The starting design is an antibody Fv modelled against a bacterial HIT domain-containing protein, where it sits mostly on loops near the target's N-terminus. Every structure here is a prediction, and each effect comes from comparing computed interfaces, with nothing measured in the lab.

Target sequence: MTCIFCQILARELPGEILYEDEDLGVIRDVNPEAPVHLLIIPKRHFDSMNSLDEKTAQIAAKMFLAAKKMAEAHGIQSGYKVLINNGMGAGQQVRHLHMHLMGGWERRQGRR

Starting Fv: VH: EVQLQESGAELMKPGASVKISCKATGYNLANYWLEWIKQRPGHSLEWIGEILPKFGKTYYNEKVKGKVTFTADASSNTAYMQLSSLTSEDSAVYYCARFSKEGYYWGQGTTLTVSS VL: DIELTQSPATLSVTPGDSVSLSCRASQSVDDQLHWYQQKSHESPRLLIKYANKLLSGIPSRFSGSGSGTDFTLSINSVETEDFGVYFCQQRFSRVRTFGGGTKLDIK

Predicted starting complex, target first:
């Protein structure tokens, strides 16, 4: 069954794609939990981290480098969070591996 | 019902510029990606690029860098592709198209002939 | 760019024959492989999305299979209206690419 992230990256559904290379697409979260909230999404469909194996695990490194690049591009390099909700029990709402990149809170406290 | 209506055939001289239009009906053009596709006689289809008008986002095939420009006009619900510095290699049928959940909507094609 | 290689280039058949058309990708495109029919002087017509999802209004004699790099379009009992050119397209990469086509001709 075709997932919403696959459909967005394939242009079947509307959505601004902020960054795209051979392996990844980056979009904004439609329900942001931070002033900057981006989703880093492999173009290849993996249901979650449980779908990775030794041959495909390299995507994780690319996702981290993309997070670093996007953090700089969006002015949050001094402080940001990355997280993956793996499985419905951990709050994964779309069954396609994706990394949340969040930041841009006021510099006063930083921690949440 | 979704329809894409392209402008009519064009006969152009080398070095000129041409602007092909694609008028959408049945949906708001600004909210969806629109693709442009080239087909030379006897050749397969070649993706030229795409535009998402709401955000001013465009992507072009590297092969057409500097050759094409996409624009759109929300008031007329019409997208445009401009080709510049025309050569015989630009002679082709040009389609606009929208990939969607319901299908893949194509314009009828605009035949461009570039001859000296 | 992801290259799609279609074979055979031409397939001559008699109505009623069953046929399979091949599309091979130079790298994995997951299930992001779509099949189109194009008749003379017409725009392409989408038949199958995501390797095997038959579009509404397309006859059930059409089917698709495969994933990753190897894909097949099958037509059970070809009818005279099926003659034309068949293309595959991948939409996995930003630059979408099409195969060279398979021409389905009457024998």
């Amino acid at each position: 069954m075709t997932c919403i992230f696959c459909q967005i990256l394939a242009r079947e559904l509307p959505g601004e794609i902020l960054y795209e290379d051979e392996d990844l697409g980056v979009i904004r979260d439609v329900n942001p939990e931070a002033p900057v909230h981006l989703l880093i999404i492999p173009k290849r469909h993996f249901d979650s981290m449980n779908s990775l194996d030794e041959k495909t695990a390299q995507i994780a490194a690319k996702m981290f480098l993309a997070a670093k690049k996007m953090a700089e591009a969006h002015g949050i390099q001094s402080g940001y969070k990355v997280l993956i909700n793996n499985g419905m029990g951990a709050g994964q709402q779309v069954r396609h591996l994706h990394m949340h990149l969040m930041g841009g809170w006021e510099r006063r406290q930083g921690r949440r | 019902e979704v329809q894409l209506q392209e402008s009519g055939a064009e006969l152009m001289k080398p070095g000129a510029s041409v602007k092909i239009s694609c008028k959408a009906t049945g949906y708001n053009l600004a909210n969806y990606w629109l693709e442009w596709i080239k087909q030379r006689p006897g050749h397969s289809l070649e993706w030229i690029g795409e535009i998402l008008p709401k955000f001013g986002k465009t992507y072009y095939n590297e092969k057409v860098k500097g050759k094409v420009t996409f624009t759109a006009d929300a008031s007329s619900n019409t997208a445009y592709m401009q080709l510049s510095s025309l050569t015989s290699e630009d002679s082709a049928v040009y389609y606009c198209a929208r990939f969607s959940k319901e299908g893949y909507y194509w314009g009828q094609g605009t035949t461009l002939t570039v001859s000296s | 760019d992801i290259e799609l290689t279609q074979s055979p280039a031409t397939l001559s058949v008699t109505p009623g024959d069953s046929v399979s058309l091949s599309c091979r990708a130079s790298q994995s495109v997951d299930d992001q492989l779509h099949w189109y029919q194009q008749k003379s002087h017409e725009s392409p017509r989408l038949l199958i999305k995501y390797a095997n999802k038959l579009l509404s209004g397309i006859p059930s004699r059409f089917s698709g299979s495969g994933s990753g790099t190897d894909f097949t379009l099958s037509i059970n009992s070809v009818e005279t209206e099926d003659f034309g050119v068949y293309f595959c397209q991948q939409r996995f990469s930003r630059v979408r690419t099409f195969g060279g086509g398979t021409k389905l001709d009457i024998k």

Numbering runs sequentially along each chain. Antibody residues carry VH or VL, and residues without a chain label are the target's.

On the target, Arg11 lies against VH Trp33 and forms a salt bridge with VH Glu50, with VL Arg96 also alongside. Its neighbour Glu12 meets VH Phe99, VL Lys49 and VL Tyr50. The VH loops cover Leu13 through Ile17, while the VL loops reach Ala10, Glu20 and Lys43 through His45. Each step is compared with the parent, meaning the best design so far.

Step 1 puts alanine in place of VH Leu52 and lysine in place of VL Arg91, and the predicted effect is negative. Alanine is too short to reach Glu16 as the leucine does, and lysine only grazes Ala10, whose backbone the arginine hydrogen bonds to. Keeping the positive charge evidently does not preserve that bond. Either loss could matter, and neither mutation is kept.

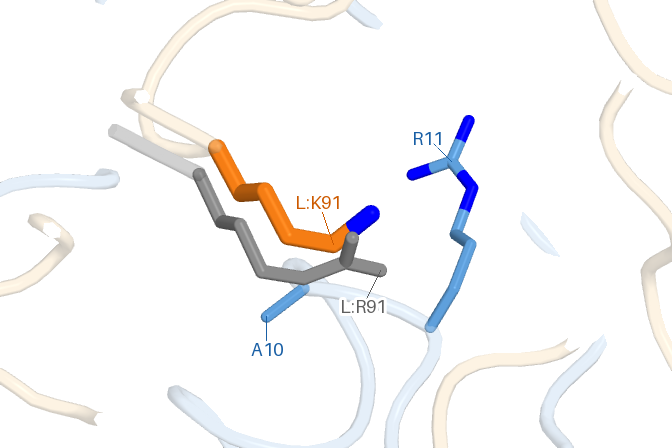
Lysine in place of VL Arg91 near Ala10 and Arg11, with the old side chain gray, the new one orange and target residues blue. Here and below, any dashes link polar atoms that lie close in one sampled model; a bond that most other predictions lack is treated as absent in the text.

Step 2 tries arginine in place of VH Tyr59 and glycine in place of VL Arg91. Predicted binding is greatly reduced. The new arginine keeps the hydrogen bond to the Ile17 backbone and adds a salt bridge with Glu20, but it also brings positive charge close to Arg11. Glycine gives up the bond to Ala10, though VL Arg96 picks that up. Repulsion and a looser CDR-L3 are both plausible costs, and the parent stays.

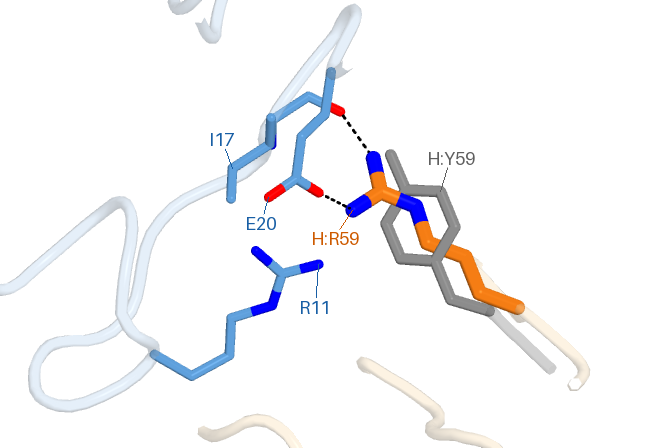
Arginine in place of VH Tyr59, with target Arg11, Ile17 and Glu20.

In step 3, tyrosine in place of VH Phe99 with leucine in place of VH Lys101 is predicted to be very damaging. In the parent these CDR-H3 residues rest against Glu12 and Leu13, respectively. The variant cannot be placed reliably on the target, so there are no new contacts to explain the result, and it is dropped.

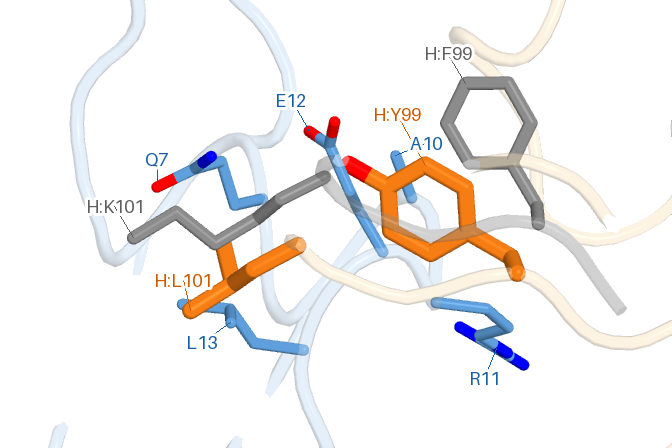
Tyrosine in place of VH Phe99 and leucine in place of VH Lys101, overlaid on the parent's pose near Glu12 and Leu13.

Step 4 combines valine in place of VH Phe99 with phenylalanine in place of VL Tyr50, and predicted binding is reduced. Both new side chains still touch Glu12, but phenylalanine lacks the hydroxyl that hydrogen bonds to it. Covering a carboxylate while removing a polar partner is usually costly, although the smaller valine may contribute too. The parent stands.

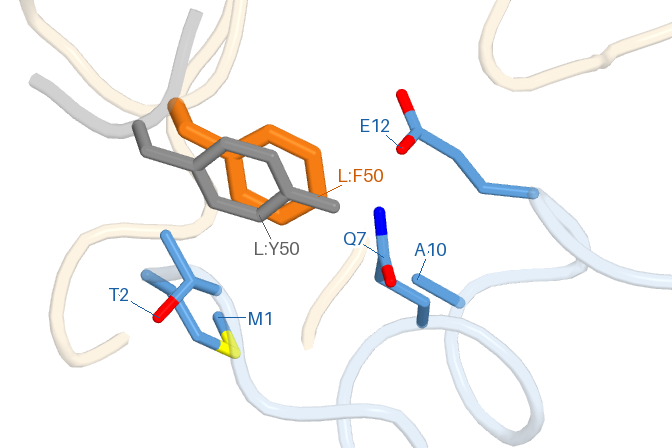
Phenylalanine in place of VL Tyr50, with target Met1, Gln7 and Glu12.

For step 5, lysine in place of VH Asn31 and glutamate in place of VL Arg94, the predicted effect is strongly negative. The asparagine only brushes Pro14, whereas the arginine lies against Glu20. An acid facing Glu20 might well be repelled, but the variant has no trustworthy pose in which to check that. Both mutations are discarded.

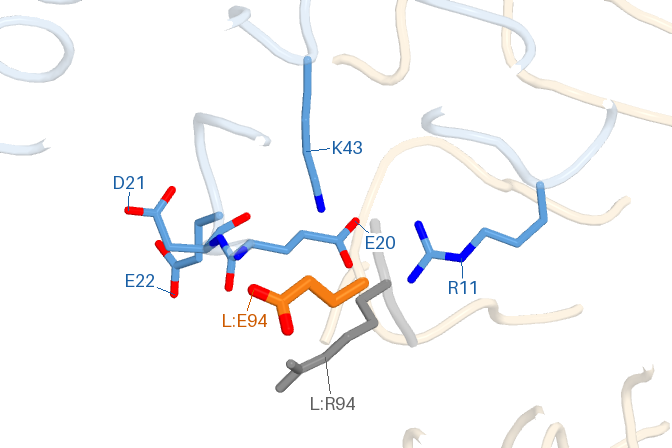
Glutamate in place of VL Arg94, overlaid on the parent's pose near Glu20, Glu22 and Lys43.

Step 6 has tyrosine in place of VH Phe55 and glycine in place of VH Ser100, a pair predicted to be tolerated. Tyrosine leans on Glu16 as phenylalanine does, and glycine, like serine, hardly reaches Glu12. With no clear gain, the starting design remains the parent.

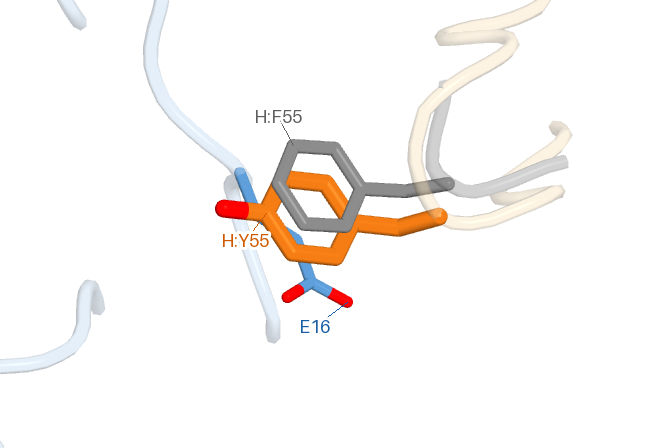
Tyrosine in place of VH Phe55, beside target Glu16.

Step 7, methionine in place of VL Arg96, is predicted to be advantageous. The original arginine presses against the target's Arg11, holding like charges together. Methionine is also long and flexible and keeps the contact, but it is neutral, so relief of repulsion is the likely explanation. VH Lys57 also settles against Glu16. This variant becomes the parent.

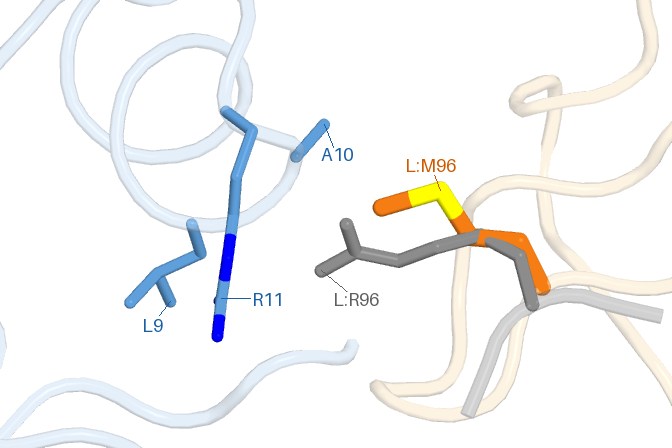
Methionine in place of VL Arg96, with target Leu9, Ala10 and Arg11.

With histidine in place of VH Phe99 and phenylalanine in place of VL Tyr50 in step 8, predicted binding is sharply reduced. Both parent residues contact Glu12, and the tyrosine also lies against Met1. As in step 4, a hydroxyl that bonds to Glu12 is removed, but here the placement is too uncertain to interpret. Neither mutation carries forward.

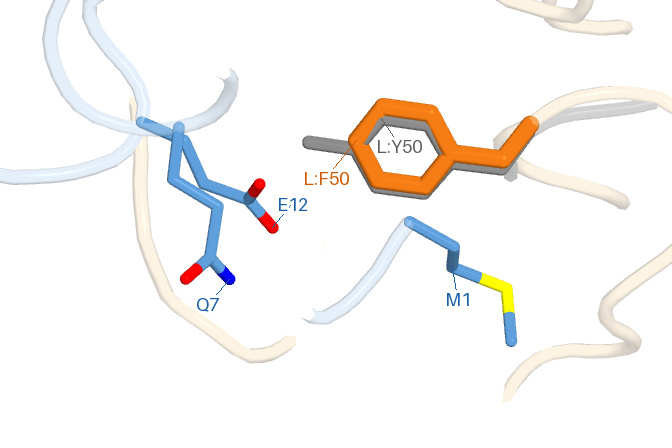
Phenylalanine in place of VL Tyr50, overlaid on the parent's pose near Met1, Gln7 and Glu12.

Step 9 brings valine in place of VH Leu52 and glutamate in place of VL Lys53, leaving predicted binding essentially unchanged. In this parent the leucine only skims Gly15 and Glu16, so little is lost when valine falls short of them. The glutamate, like the lysine, stays at the fringe near Met1. VH Phe55 gains contact with Gly15 while VH Lys57 leaves Glu16, and the parent is retained.

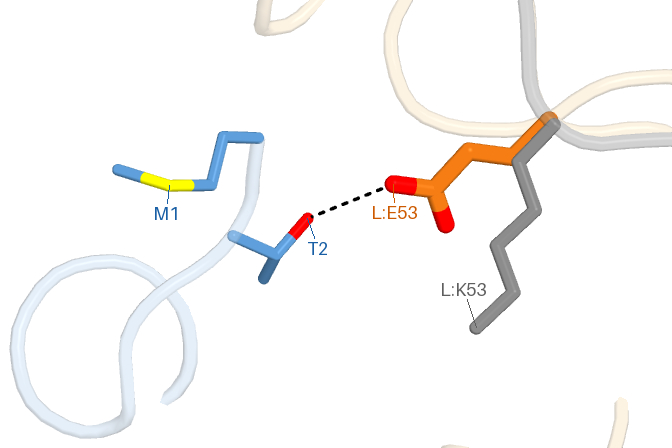
Glutamate in place of VL Lys53, with target Met1 and Thr2.

Step 10 uses asparagine in place of VL Lys49 and glutamate in place of VL Phe92. The predicted effect is strongly negative. The framework lysine had a salt bridge with Glu12, and the phenylalanine lay across Lys43 and Arg44. Glutamate looks complementary to those basic residues, but their long side chains may be better served by a ring. Without a dependable pose that remains a guess, and the pair is rejected.

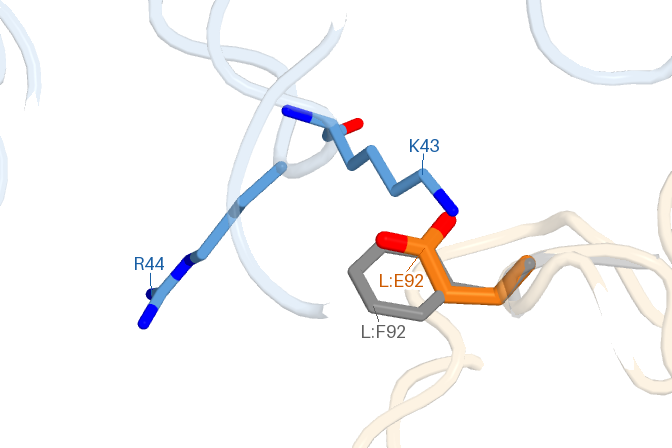
Glutamate in place of VL Phe92, overlaid on the parent's pose beside Lys43 and Arg44.

In step 11, tryptophan in place of VH Phe99 is predicted to be very damaging on its own. The bigger ring still meets Glu12, but VL Lys49 loses its salt bridge there, VH Glu50 packs less closely with Arg11, and VL Asp30 loses its hydrogen bond to the His45 backbone. The extra bulk probably shifts the surrounding interface. Phenylalanine stays.

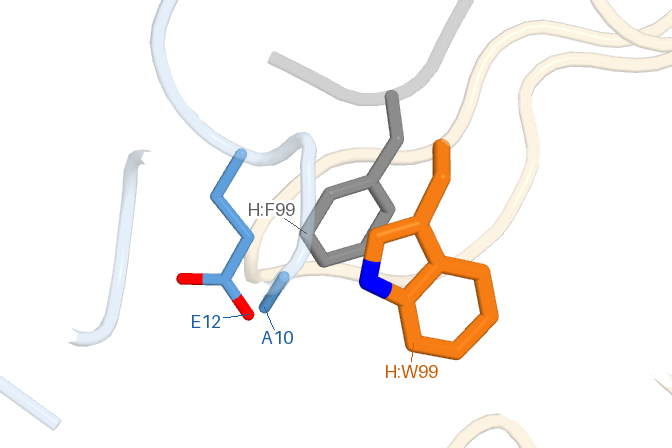
Tryptophan in place of VH Phe99, with target Ala10 and Glu12.

Step 12 pairs lysine in place of VL Gln32 with glutamate in place of VL Lys53, and predicted binding is improved. Both old residues make only glancing contact. Now the lysine rests on Cys6, and the glutamate sits against Met1 and hydrogen bonds to its backbone, a sensible place for an acid at a chain's amino end. VH Lys57 also gains a salt bridge with Glu16. The same glutamate made no such bond in step 9, so it may depend on its companion mutation. Both are carried forward.

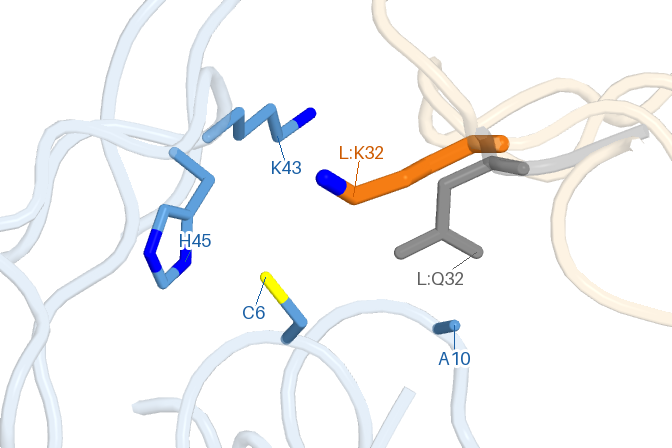
Lysine in place of VL Gln32, with target Cys6, Ala10, Lys43 and His45.

For step 13, isoleucine in place of VH Leu52 and proline in place of VH Lys101, the predicted effect is positive. Isoleucine engages Pro14, where leucine was only marginally involved with the target. Proline keeps the lysine's contact with Leu13, adds Gln7 and Glu12, and may stiffen CDR-H3. Around them, VH Phe55 spreads onto Pro14 and Gly15 and VH Tyr104 hydrogen bonds to Glu12, while VH Lys57 leaves Glu16 and VH Phe99 eases off Glu12. The credit cannot be divided, and both mutations join the parent.

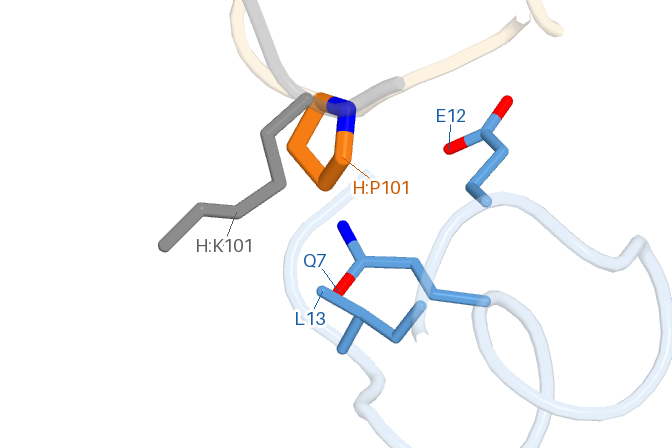
Proline in place of VH Lys101, with target Gln7, Glu12 and Leu13.

Step 14 puts isoleucine in place of VH Phe99. Predicted binding is greatly reduced, even though isoleucine contacts Glu12 more closely than the ring now does. VH Tyr104 and VL Arg91 lose their packing against Glu12, VH Phe55 leaves Pro14, and VL Arg94 ends up near the like-charged Arg11. This suggests that phenylalanine helps position its neighbours, and it is retained.

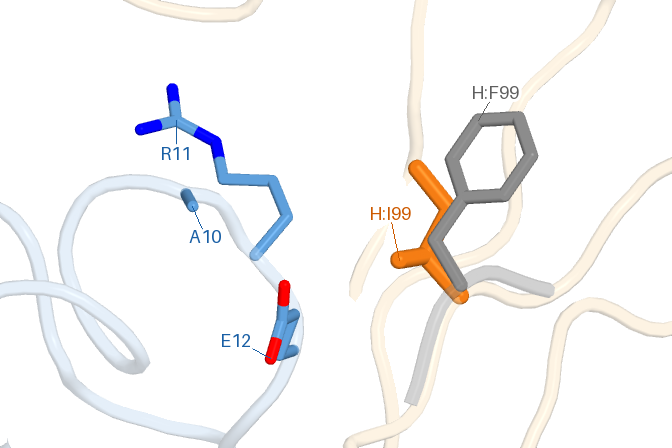
Isoleucine in place of VH Phe99, with target Ala10, Arg11 and Glu12.

Aspartate in place of VH Trp33 with asparagine in place of VH Ser100, step 15, is predicted to be severely damaging. Tryptophan offers Arg11 a broad aromatic surface, which a small acid cannot supply despite its opposite charge, while the serine scarcely touches Glu12. Loss of the ring is the likelier cause, but no reliable pose confirms it. The parent is unchanged.

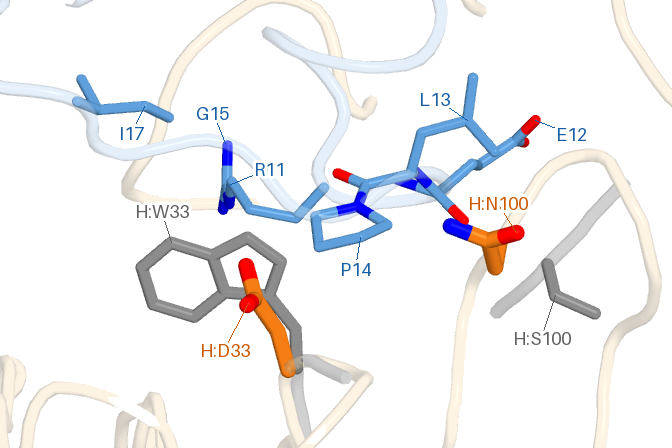
Aspartate in place of VH Trp33 and asparagine in place of VH Ser100, overlaid on the parent's pose near Arg11 and Glu12.

Step 16 tests valine in place of VH Trp33 and aspartate in place of VH Glu50, with a strongly negative predicted effect. Valine still touches Arg11, but aspartate, one carbon shorter than glutamate, no longer forms the salt bridge. VH Tyr104 also leaves Glu12 and VH Phe55 leaves Pro14. Gains elsewhere, including a salt bridge from VL Lys49 to Glu12, do not compensate, so the pair is dropped.

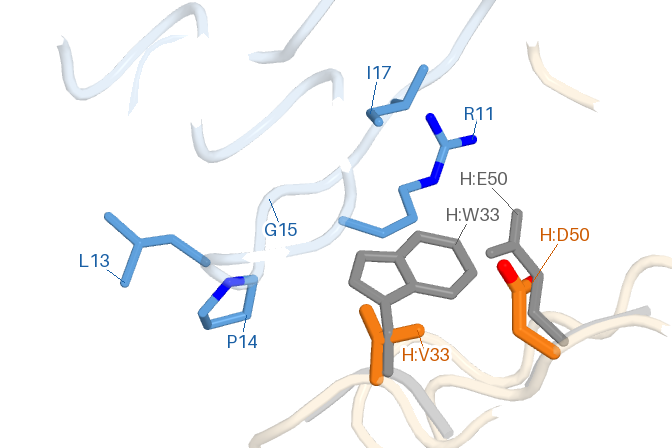
Valine in place of VH Trp33 and aspartate in place of VH Glu50, with target Arg11, Gly15 and Ile17.

In step 17, glycine in place of VH Ser100 is predicted to be tolerated, echoing step 6. Neither residue does more than graze Glu12. Nearby contacts trade off, with VH Phe99 and VL Lys49 engaging Glu12 as VH Tyr104 lets go. The parent keeps its serine.

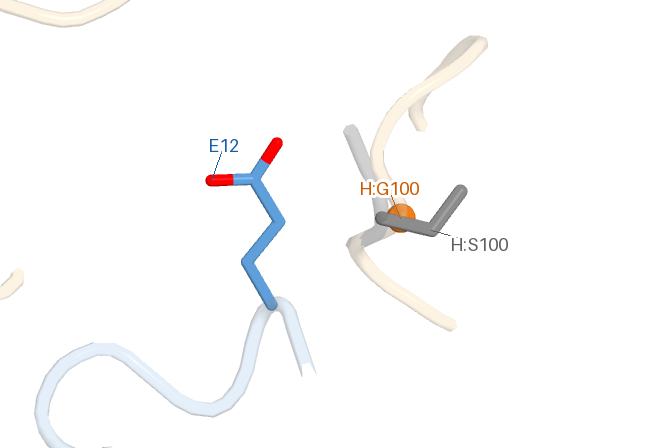
Glycine in place of VH Ser100, beside target Glu12.

Step 18 introduces valine in place of VH Ile52 and methionine in place of VL Arg94, and predicted binding is heavily reduced. In the parent, the isoleucine contacts Pro14, while the arginine forms a salt bridge with Glu20 and backbone hydrogen bonds to Arg11 and Glu20. The variant's placement is uncertain, but unlike in step 7, methionine here replaces an arginine that has an acidic partner, which may explain the contrast. Neither mutation is kept.

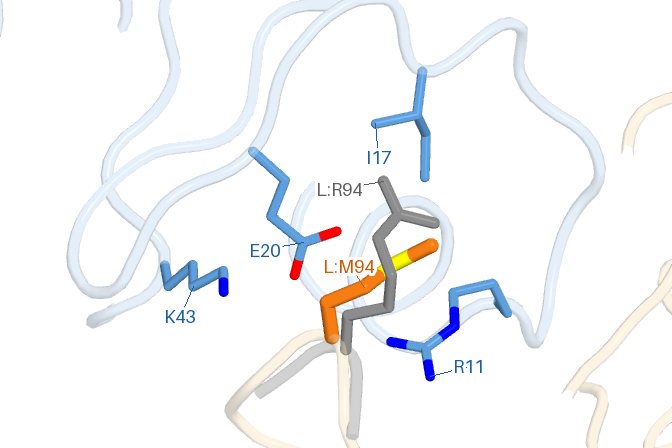
Methionine in place of VL Arg94, overlaid on the parent's pose near Arg11 and Glu20.

The best design overall is the one from step 13, with predicted binding greatly improved over the start. It carries VH Ile52, VH Pro101, VL Lys32, VL Glu53 and VL Met96, and its interface is modelled with confidence.

Final Fv: VH: EVQLQESGAELMKPGASVKISCKATGYNLANYWLEWIKQRPGHSLEWIGEIIPKFGKTYYNEKVKGKVTFTADASSNTAYMQLSSLTSEDSAVYYCARFSPEGYYWGQGTTLTVSS VL: DIELTQSPATLSVTPGDSVSLSCRASQSVDDKLHWYQQKSHESPRLLIKYANELLSGIPSRFSGSGSGTDFTLSINSVETEDFGVYFCQQRFSRVMTFGGGTKLDIK

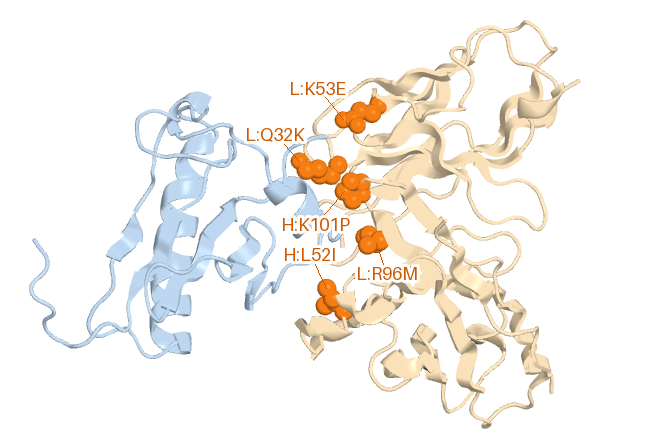
The whole final complex, with the target pale blue, the binder pale orange and side chains that differ from the start as orange spheres.

The predictions favor a binder built around the target's Arg11 and Glu12. For Arg11, that means a large aromatic at VH 33, an acid with glutamate's reach at VH 50 and a neutral side chain such as methionine at VL 96. For Glu12, it means polar partners in VL Tyr50, VH Tyr104 and VL Arg91, with phenylalanine nearby at VH 99, where every variant carrying a replacement fares worse.

Further out, they favor arginine at VL 94 facing Glu20 and an aromatic at VL 92 across Lys43 and Arg44. VH Ile52 with VH Pro101 suits the stretch from Glu12 to Pro14, and VL Lys32 with VL Glu53 suits Cys6 and Met1. These outer preferences all rest on paired mutations, as do most of the central ones. The things to avoid are positive charge crowding Arg11, a different size or shape at VH 99, shortening or neutralizing the partners of Arg11 and Glu20, and trading an aromatic contact for an acid simply because the target residue is basic.